The binder covered a patch on the bacterial molybdopterin synthase sulfur carrier subunit where a stretch of β-strand ran beside a helix. Hydrophobic side chains from both formed the middle of the patch, with charged residues and loops around the rim. The binder was a nanobody (VHH), numbered here sequentially along its chain, as is the target. No experiments were involved, and all structures and binding effects were computational predictions.

Target sequence: MKITVRLFASYREIVGQTRLDVEVPEGATAGDLLRMFVERYPRLGDLAGGTLLAVNRDYAGAETQLRESDEVAFVPPVSGGAGG

Starting nanobody sequence: QVQLVESGGGLVQPGGSLRLSCVASGFTGKYSNVYTMGWFRQAPGKEREGLSRILSSNSGDTSYSDSVKGRFTISRDNAKNTVYLQMNSLKPEDTAVYYCARGFILSLRARDYKYWGQGTQVTVSS

Predicted structure:
Amino acid sequence: MKITVRLFASYREIVGQTRLDVEVPEGATAGDLLRMFVERYPRLGDLAGGTLLAVNRDYAGAETQLRESDEVAFVPPVSGGAGG
Amino acid sequence: QVQLVESGGGLVQPGGSLRLSCVASGFTGKYSNVYTMGWFRQAPGKEREGLSRILSSNSGDTSYSDSVKGRFTISRDNAKNTVYLQMNSLKPEDTAVYYCARGFILSLRARDYKYWGQGTQVTVSS
Repeated sequence: MKITVRLFASYREIVGQTRLDVEVPEGATAGDLLRMFVERYPRLGDLAGGTLLAVNRDYAGAETQLRESDEVAFVPPVSGGAGG
Repeated sequence: QVQLVESGGGLVQPGGSLRLSCVASGFTGKYSNVYTMGWFRQAPGKEREGLSRILSSNSGDTSYSDSVKGRFTISRDNAKNTVYLQMNSLKPEDTAVYYCARGFILSLRARDYKYWGQGTQVTVSS
């Protein structure tokens, strides 16, 4: 299934884009998608533990299952210790 | 363990055709059947240029760079874990090392692909 990913702050800086389309398997979760990104962009690994996830503009847990054409946002913790 | 192997490169005259193949092996796990494959090339002194990409899970969703659109065709045979690049109307400026790449992002940017083949040389010359 096809998912749109929006990247903010440090995620945007590391990946070099604000928006990407991605292909994921049926049954993939928001957390699965974050792990796939960390595997491709290892510098995101330092941010992953504090990352806020949103699916279609609503905050979501890592276990949230994705559906075709969902929009997922990765928002890393704010620099200076304001982690979520 | 994971491997992408290109083949089909060589010397060809201007106006000629070549068909490149990229065989994937060693990709296992929960997400191994859902991926994006891309073809890239790199001429001496230049950065890798994205040429085309194709999705594994969507029948024929493809994209092409302007430099090759209408001349090159990407295709796949999922039963053989193989992606192809049919290159027609070849020109001297198509001379480069050609690479296949694999990821999950719909992109022609080299930086979005994690896995890369070793490359195959294509030379277009009289």

In the starting model, the binder's CDR3 paired with the target strand through backbone hydrogen bonds, from Phe104 to target Glu23 and from Leu106 to target Asp21. Binder Phe104 and Ile105 rested on the hydrophobic middle, while the later part of CDR3 reached target Gln17 and the region from Glu39 to Tyr41. CDR1 lay around target Pro25, and CDR2 met target Glu23. Each candidate added one mutation to the baseline, the best design up to that point, and was compared with it.

Changing leucine 55 to tyrosine in CDR2 was predicted to be very harmful. The leucine had rested against target Glu23, and with tyrosine the nanobody could not be placed reliably on the target. The aromatic ring may have been too large for the space beside the strand.

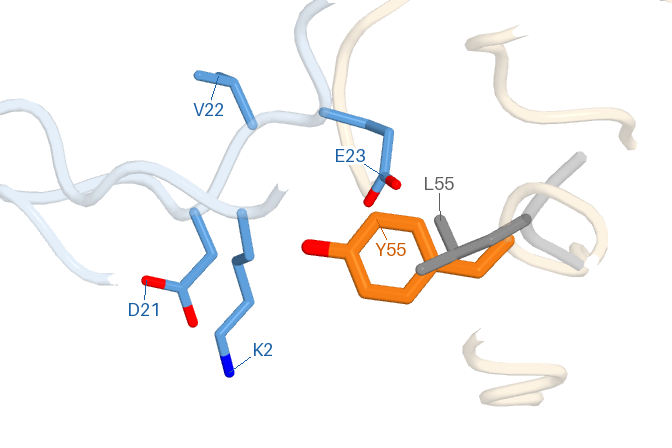
Binder leucine 55 to tyrosine near target Lys2 and Asp21 to Glu23, with the old side chain gray, the new one orange and target residues blue. Each close-up shows one of several predicted models, with close polar atoms joined by dashes; only those that persist from model to model count as bonds in the text.

A candidate taking lysine 114 to tyrosine in CDR3 was predicted to bind far worse. Lys114 had lain against target Glu39 and Arg40, forming a salt bridge with the glutamate. No dependable complex emerged, perhaps because an uncharged ring could not replace that pairing.

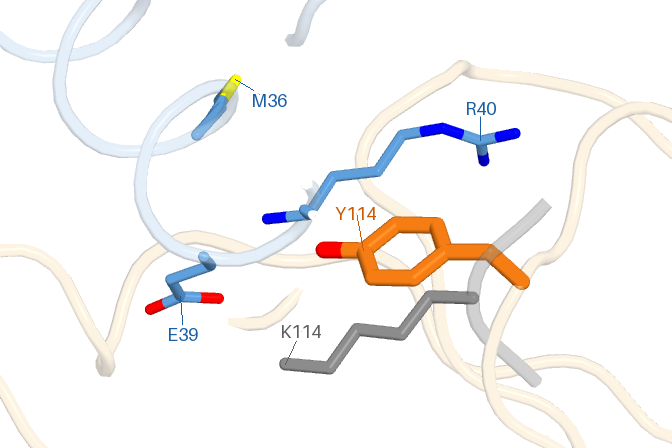
Lysine 114 to tyrosine, beside target Met36, Glu39 and Arg40.

The mutation of phenylalanine 104 to methionine, also in CDR3, was predicted to be strongly deleterious. The ring had bridged strand and helix by touching target Val22, Met36 and Phe37. Methionine is hydrophobic too, but thinner and more flexible, and the uncertain model it gave suggested that this spot depended on shape as well.

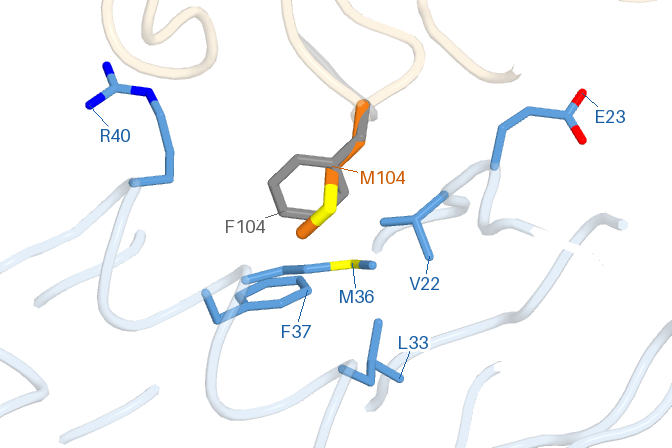
Phenylalanine 104 to methionine, among target Val22, Leu33, Met36 and Phe37.

In CDR2, serine 57 to aspartate was predicted to do considerable harm. The serine had hydrogen-bonded to target Glu23. Aspartate would bring a negative charge close to that carboxylate, so repulsion was a plausible cause, although the variant's position was too uncertain to confirm it.

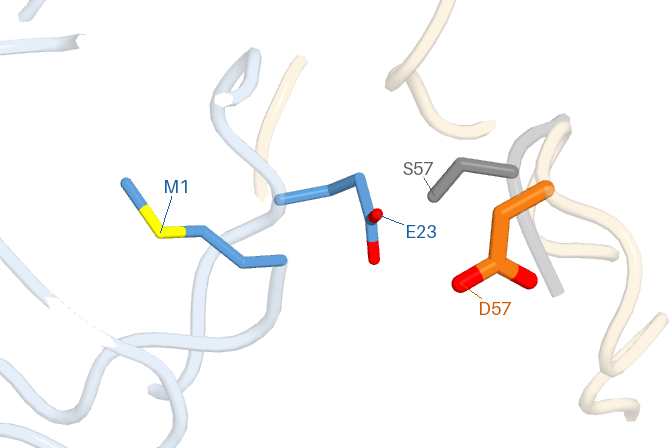
Serine 57 to aspartate near target Met1 and Glu23, with the variant laid onto the baseline's pose.

With the CDR3 mutation of arginine 109 to glycine, the nanobody was predicted to bind much worse. Arg109 had hydrogen-bonded to the backbone of target Val15 and Gly16 and leaned on Gln17. Glycine has no side chain to reach them and may also have loosened the loop; no convincing binding mode was found.

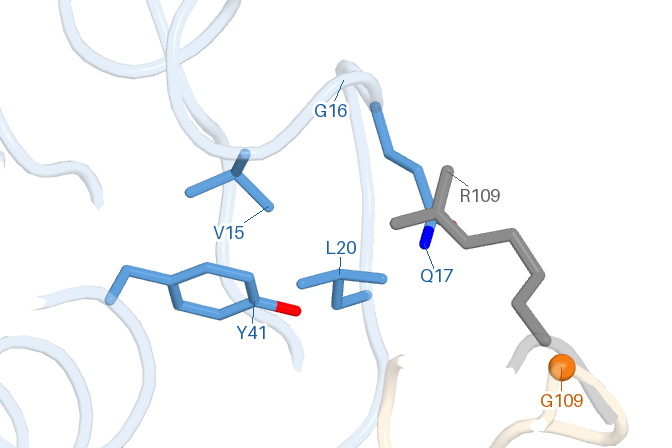
Arginine 109 to glycine, with target Val15, Gly16 and Gln17.

Mutating lysine 114 to asparagine was predicted to be highly deleterious, and it left the arrangement of the complex unresolved. Asparagine is small and polar, but like tyrosine it cannot form a salt bridge with target Glu39. The loss of charge therefore seemed a likelier common cause than bulk.

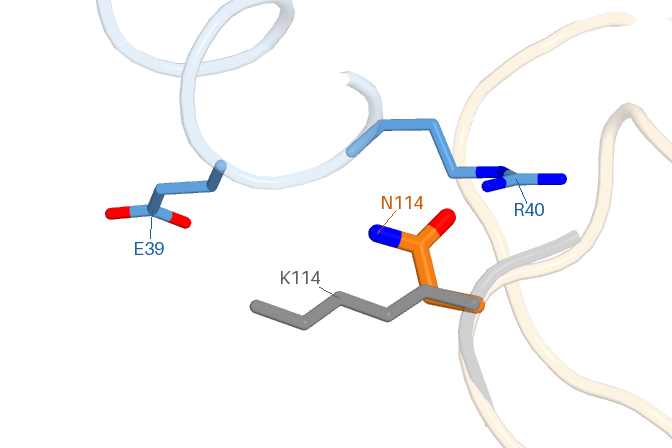
Lysine 114 to asparagine, next to target Glu39 and Arg40.

Changing lysine 114 to aspartate was predicted to be beneficial, and this candidate became the baseline. Asp114 formed a salt bridge with target Arg40 in place of the one with Glu39. Opposite charges sat side by side on the target, which probably explained why either charge outperformed the neutral residues. Elsewhere, binder Ser56 gained a hydrogen bond to target Glu23, binder Arg109 traded its bonds to the target backbone for one to Gln17, and binder Ile105 lost touch with target Val22.

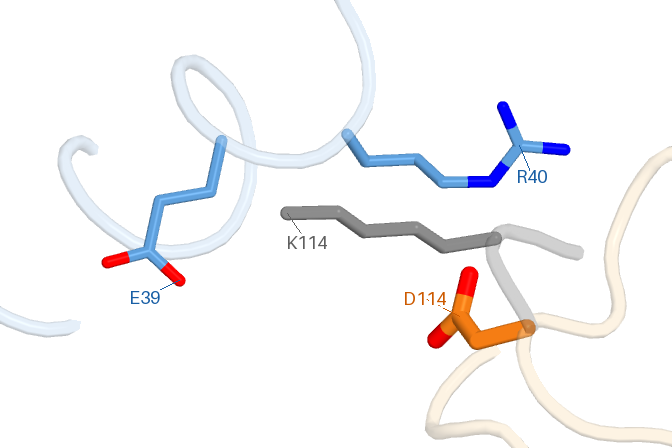
Lysine 114 to aspartate, next to target Glu39 and Arg40.

On the Asp114 baseline, leucine 106 to asparagine in CDR3 was predicted to be severely harmful. Besides its backbone bond to target Asp21, Leu106 had spread its side chain over target Lys2, Asp21, Val22 and Glu23. The variant had no trustworthy placement, possibly because a polar amide was a poor cover for the nonpolar portions of those residues.

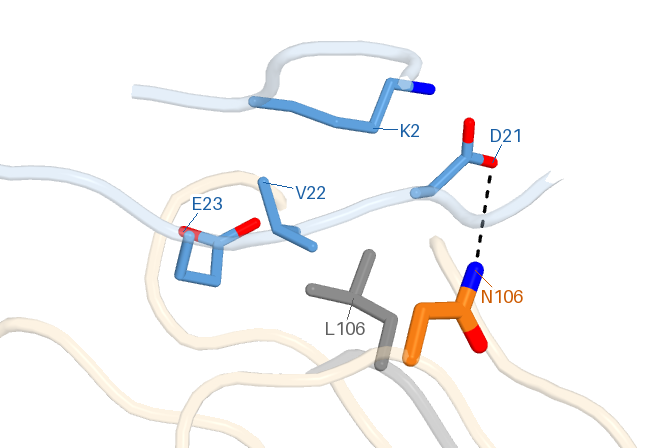
Leucine 106 to asparagine, with target Lys2, Asp21, Val22 and Glu23.

The CDR1 candidate, valine 34 to leucine, was predicted to bind far worse. Val34 had fitted against target Glu23, Val24 and Pro25. Leucine kept the hydrophobic character yet yielded no reliable complex, suggesting that there was little room for a longer side chain.

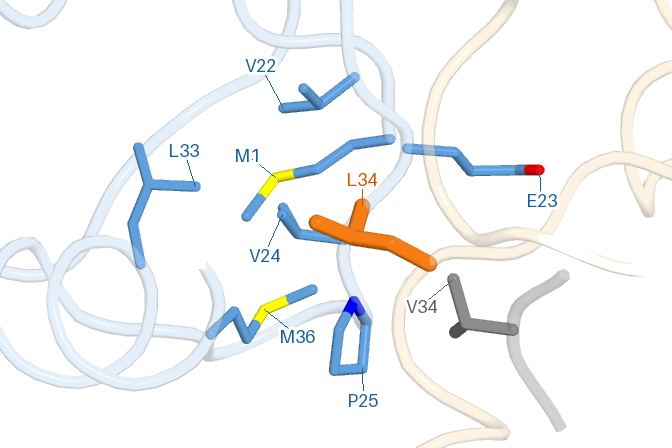
Valine 34 to leucine, overlaid on the baseline's pose near target Glu23, Val24 and Pro25.

Taking isoleucine 105 to arginine in CDR3 was predicted to be very deleterious. In this baseline Ile105 touched target Leu20, at the edge of the hydrophobic middle. A long, charged side chain would probably be costly to bury there, and the model did not settle on a clear orientation.

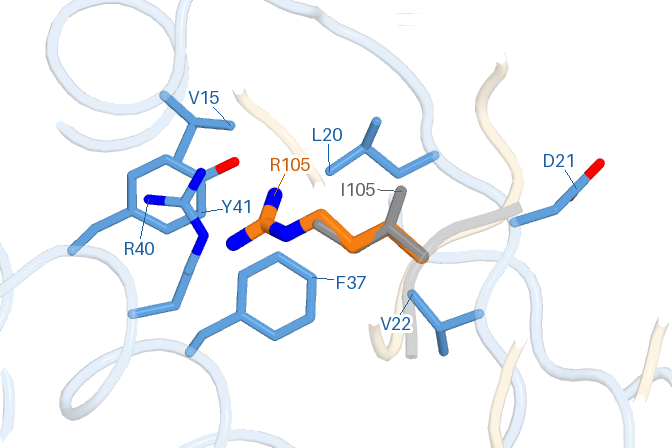
Isoleucine 105 to arginine, overlaid on the baseline's pose among target Leu20, Val22, Phe37 and Tyr41.

Serine 57 to tyrosine was predicted to be harmful, though less so than aspartate at that position. Both serine and tyrosine made a backbone hydrogen bond to target Glu23, and the differences lay farther away. Binder Lys30 lost a salt bridge with target Asp32 but also escaped the like charge of target Arg35. Target Arg40 lost its bond to the backbone of binder Arg111 while gaining contact with binder Asp114. The losses may have outweighed the gains.

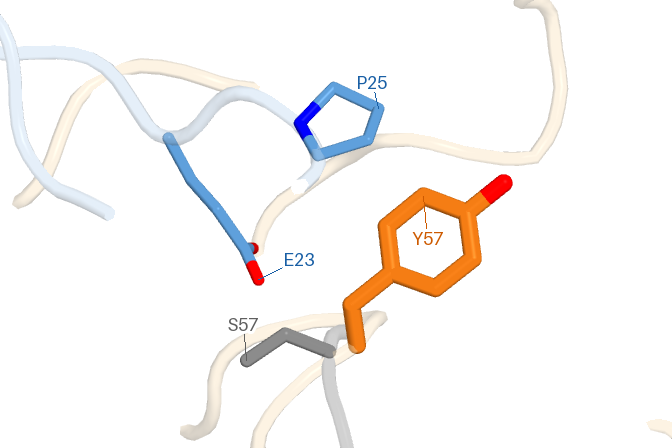
Serine 57 to tyrosine near target Glu23 and Pro25, with the old binder laid onto the new pose.

A candidate changing arginine 111 to glycine in CDR3 was predicted to bind better, and Gly111 was carried forward with Asp114. In the preceding baseline, Arg111 had engaged the target only through a backbone hydrogen bond to Arg40, which glycine kept. The contacts did not explain the gain, although glycine may have let the loop turn more easily.

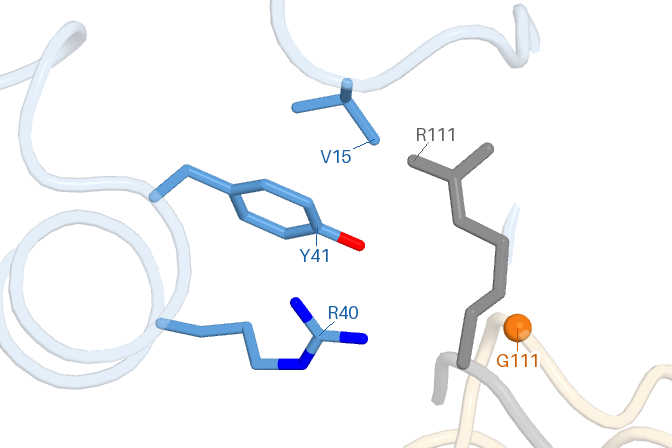
Arginine 111 to glycine, with target Val15, Arg40 and Tyr41.

At the neighboring position, aspartate 112 to glutamine was predicted to be strongly deleterious. Glutamine preserved the hydrogen bond to target Gln17, but binder Arg109 lost its own bond to that residue. The negative charge of Asp112 may have helped hold the arginine in place.

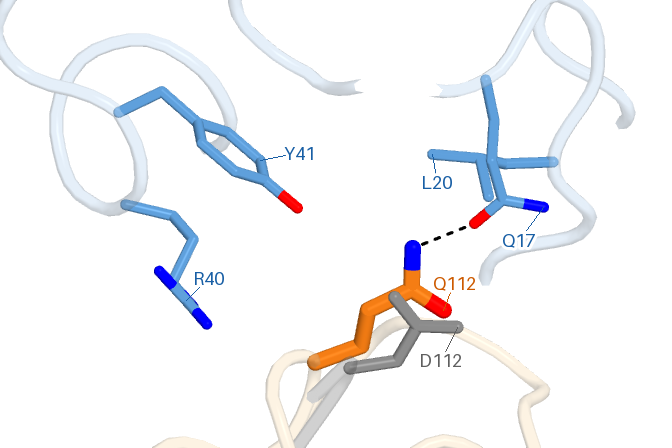
Aspartate 112 to glutamine, near target Gln17, Leu20, Arg40 and Tyr41.

After mutation of leucine 106 to alanine, the design was predicted to bind worse. Alanine retained the backbone bond and contact with target Asp21 but no longer reached Lys2, Val22 or Glu23. Binder Thr36 and Ser56 also lost hydrogen bonds to target Glu23. Backbone pairing alone apparently could not make up for the missing side chain.

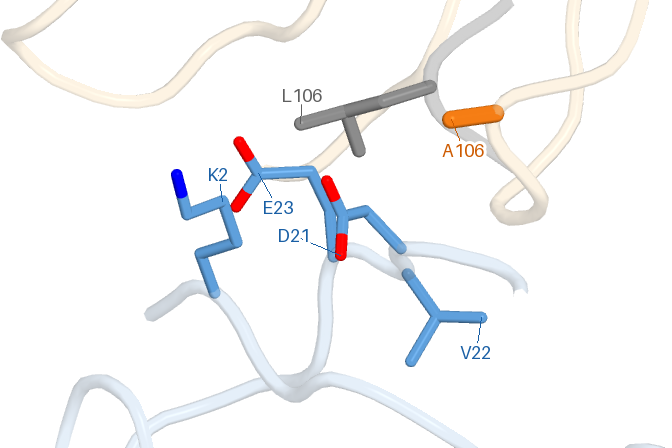
Leucine 106 to alanine, beside target Lys2 and Asp21 to Glu23.

Leucine 106 to phenylalanine was predicted to be very harmful. Despite its size, phenylalanine kept only the backbone bond and contact with target Asp21, as alanine had. Since smaller, larger and polar replacements all fared worse, leucine's branched aliphatic shape seemed to be what fitted this surface.

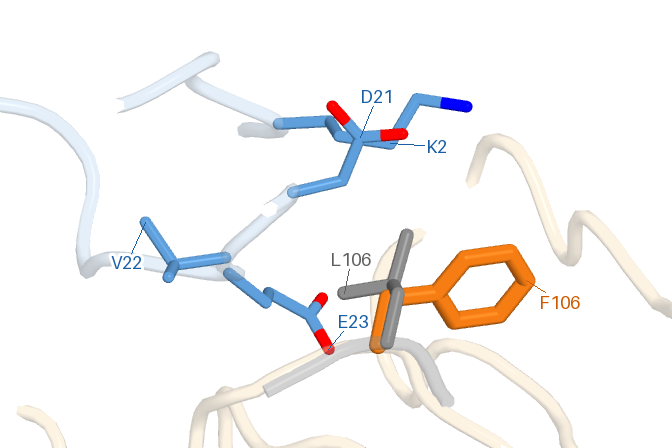
Leucine 106 to phenylalanine, beside target Lys2 and Asp21 to Glu23.

Back in CDR2, leucine 55 to asparagine was predicted to be helpful, and it joined Gly111 and Asp114 in the baseline. Asn55 still lay against target Glu23, while binder Thr36 and the backbone of Ser56 lost hydrogen bonds to that residue, so the contacts offered no clear reason for the gain. A compact amide may have suited the charged surroundings better than leucine or the bulky tyrosine.

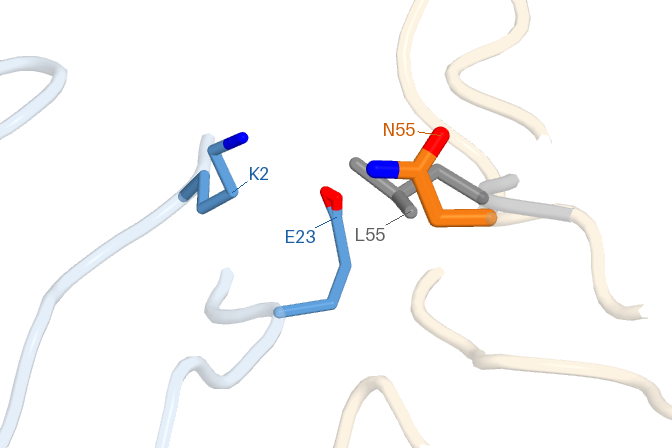
Leucine 55 to asparagine, with target Lys2 and Glu23.

The candidate taking glycine 111 to glutamate was predicted to bind much worse. Gly111 had made a backbone hydrogen bond to target Arg40, and the variant could not be positioned with any certainty. Glycine had outperformed long side chains of both charges, which pointed to loop geometry more than electrostatics.

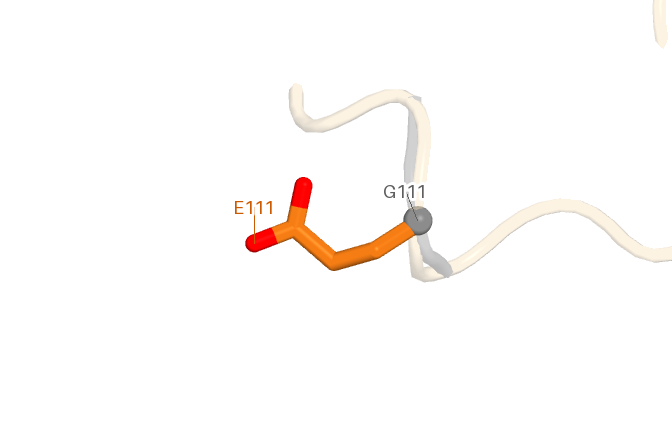
Glycine 111 to glutamate, overlaid on the baseline's pose, with no target residue close enough to be drawn.

Changing phenylalanine 104 to tyrosine was predicted to be highly deleterious. Tyrosine kept the backbone bond to target Glu23 and the contacts with Val22 and Met36, and it added a hydrogen bond to the backbone of Met36. However, it lost contact with target Phe37 and Arg40. Accommodating the hydroxyl probably shifted the ring, at a cost the new bond did not repay.

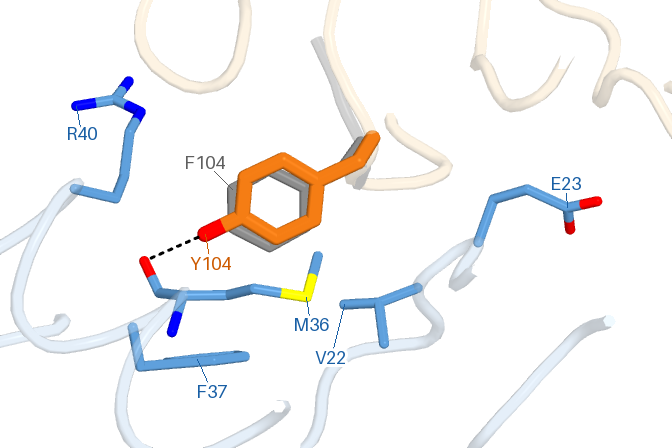
Phenylalanine 104 to tyrosine, among target Val22, Met36, Phe37 and Arg40.

In CDR1, valine 34 to serine was predicted to be roughly neutral, and the baseline kept its valine. Serine still touched target Pro25 and replaced the packing against Glu23 and Val24 with a hydrogen bond to the Val24 backbone. That polar contact appeared to offset the lost nonpolar surface.

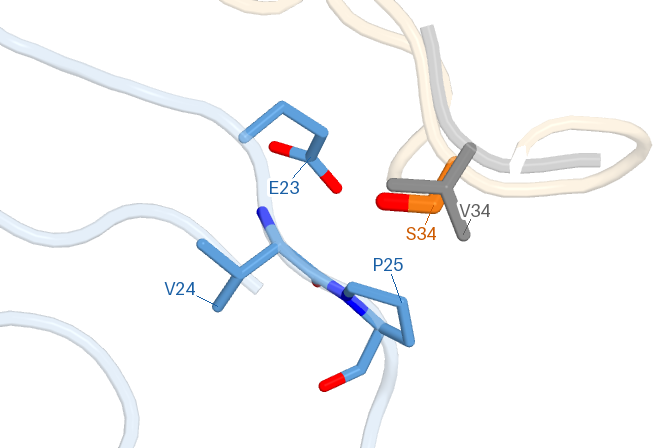
Valine 34 to serine, with target Glu23, Val24 and Pro25.

The best design overall combined lysine 114 to aspartate, arginine 111 to glycine and leucine 55 to asparagine. It was predicted to bind far better than the starting nanobody, and its interface was modelled with confidence.

Final nanobody sequence: QVQLVESGGGLVQPGGSLRLSCVASGFTGKYSNVYTMGWFRQAPGKEREGLSRINSSNSGDTSYSDSVKGRFTISRDNAKNTVYLQMNSLKPEDTAVYYCARGFILSLRAGDYDYWGQGTQVTVSS

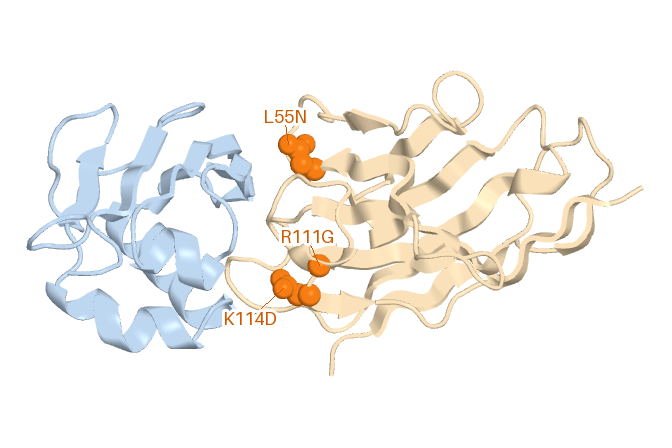
The whole final complex, with the target pale blue, the binder pale orange and the side chains that differ from the start as orange spheres.

For this target, the predictions favored a CDR3 that paired its backbone with target Asp21 and Glu23 and carried closely fitted hydrophobic side chains. Binder position 104 called for phenylalanine between target Val22, Met36, Phe37 and Arg40, and position 106 for leucine across target Lys2 and the paired strand. Even other hydrophobic residues were costly at those positions. Between them, isoleucine at 105 was much preferred to arginine against target Leu20.

Around that core, the predictions favored keeping binder Arg109 and Asp112 at target Gln17, with glycine at 111 and a charged residue at 114, preferably aspartate facing target Arg40. The other binder loops did best with compact side chains: valine or serine at 34, asparagine at 55 and serine at 57. They argued against added bulk at those three positions, a negative charge at 57 beside target Glu23, long side chains at 111, and uncharged replacements at 109, 112 or 114.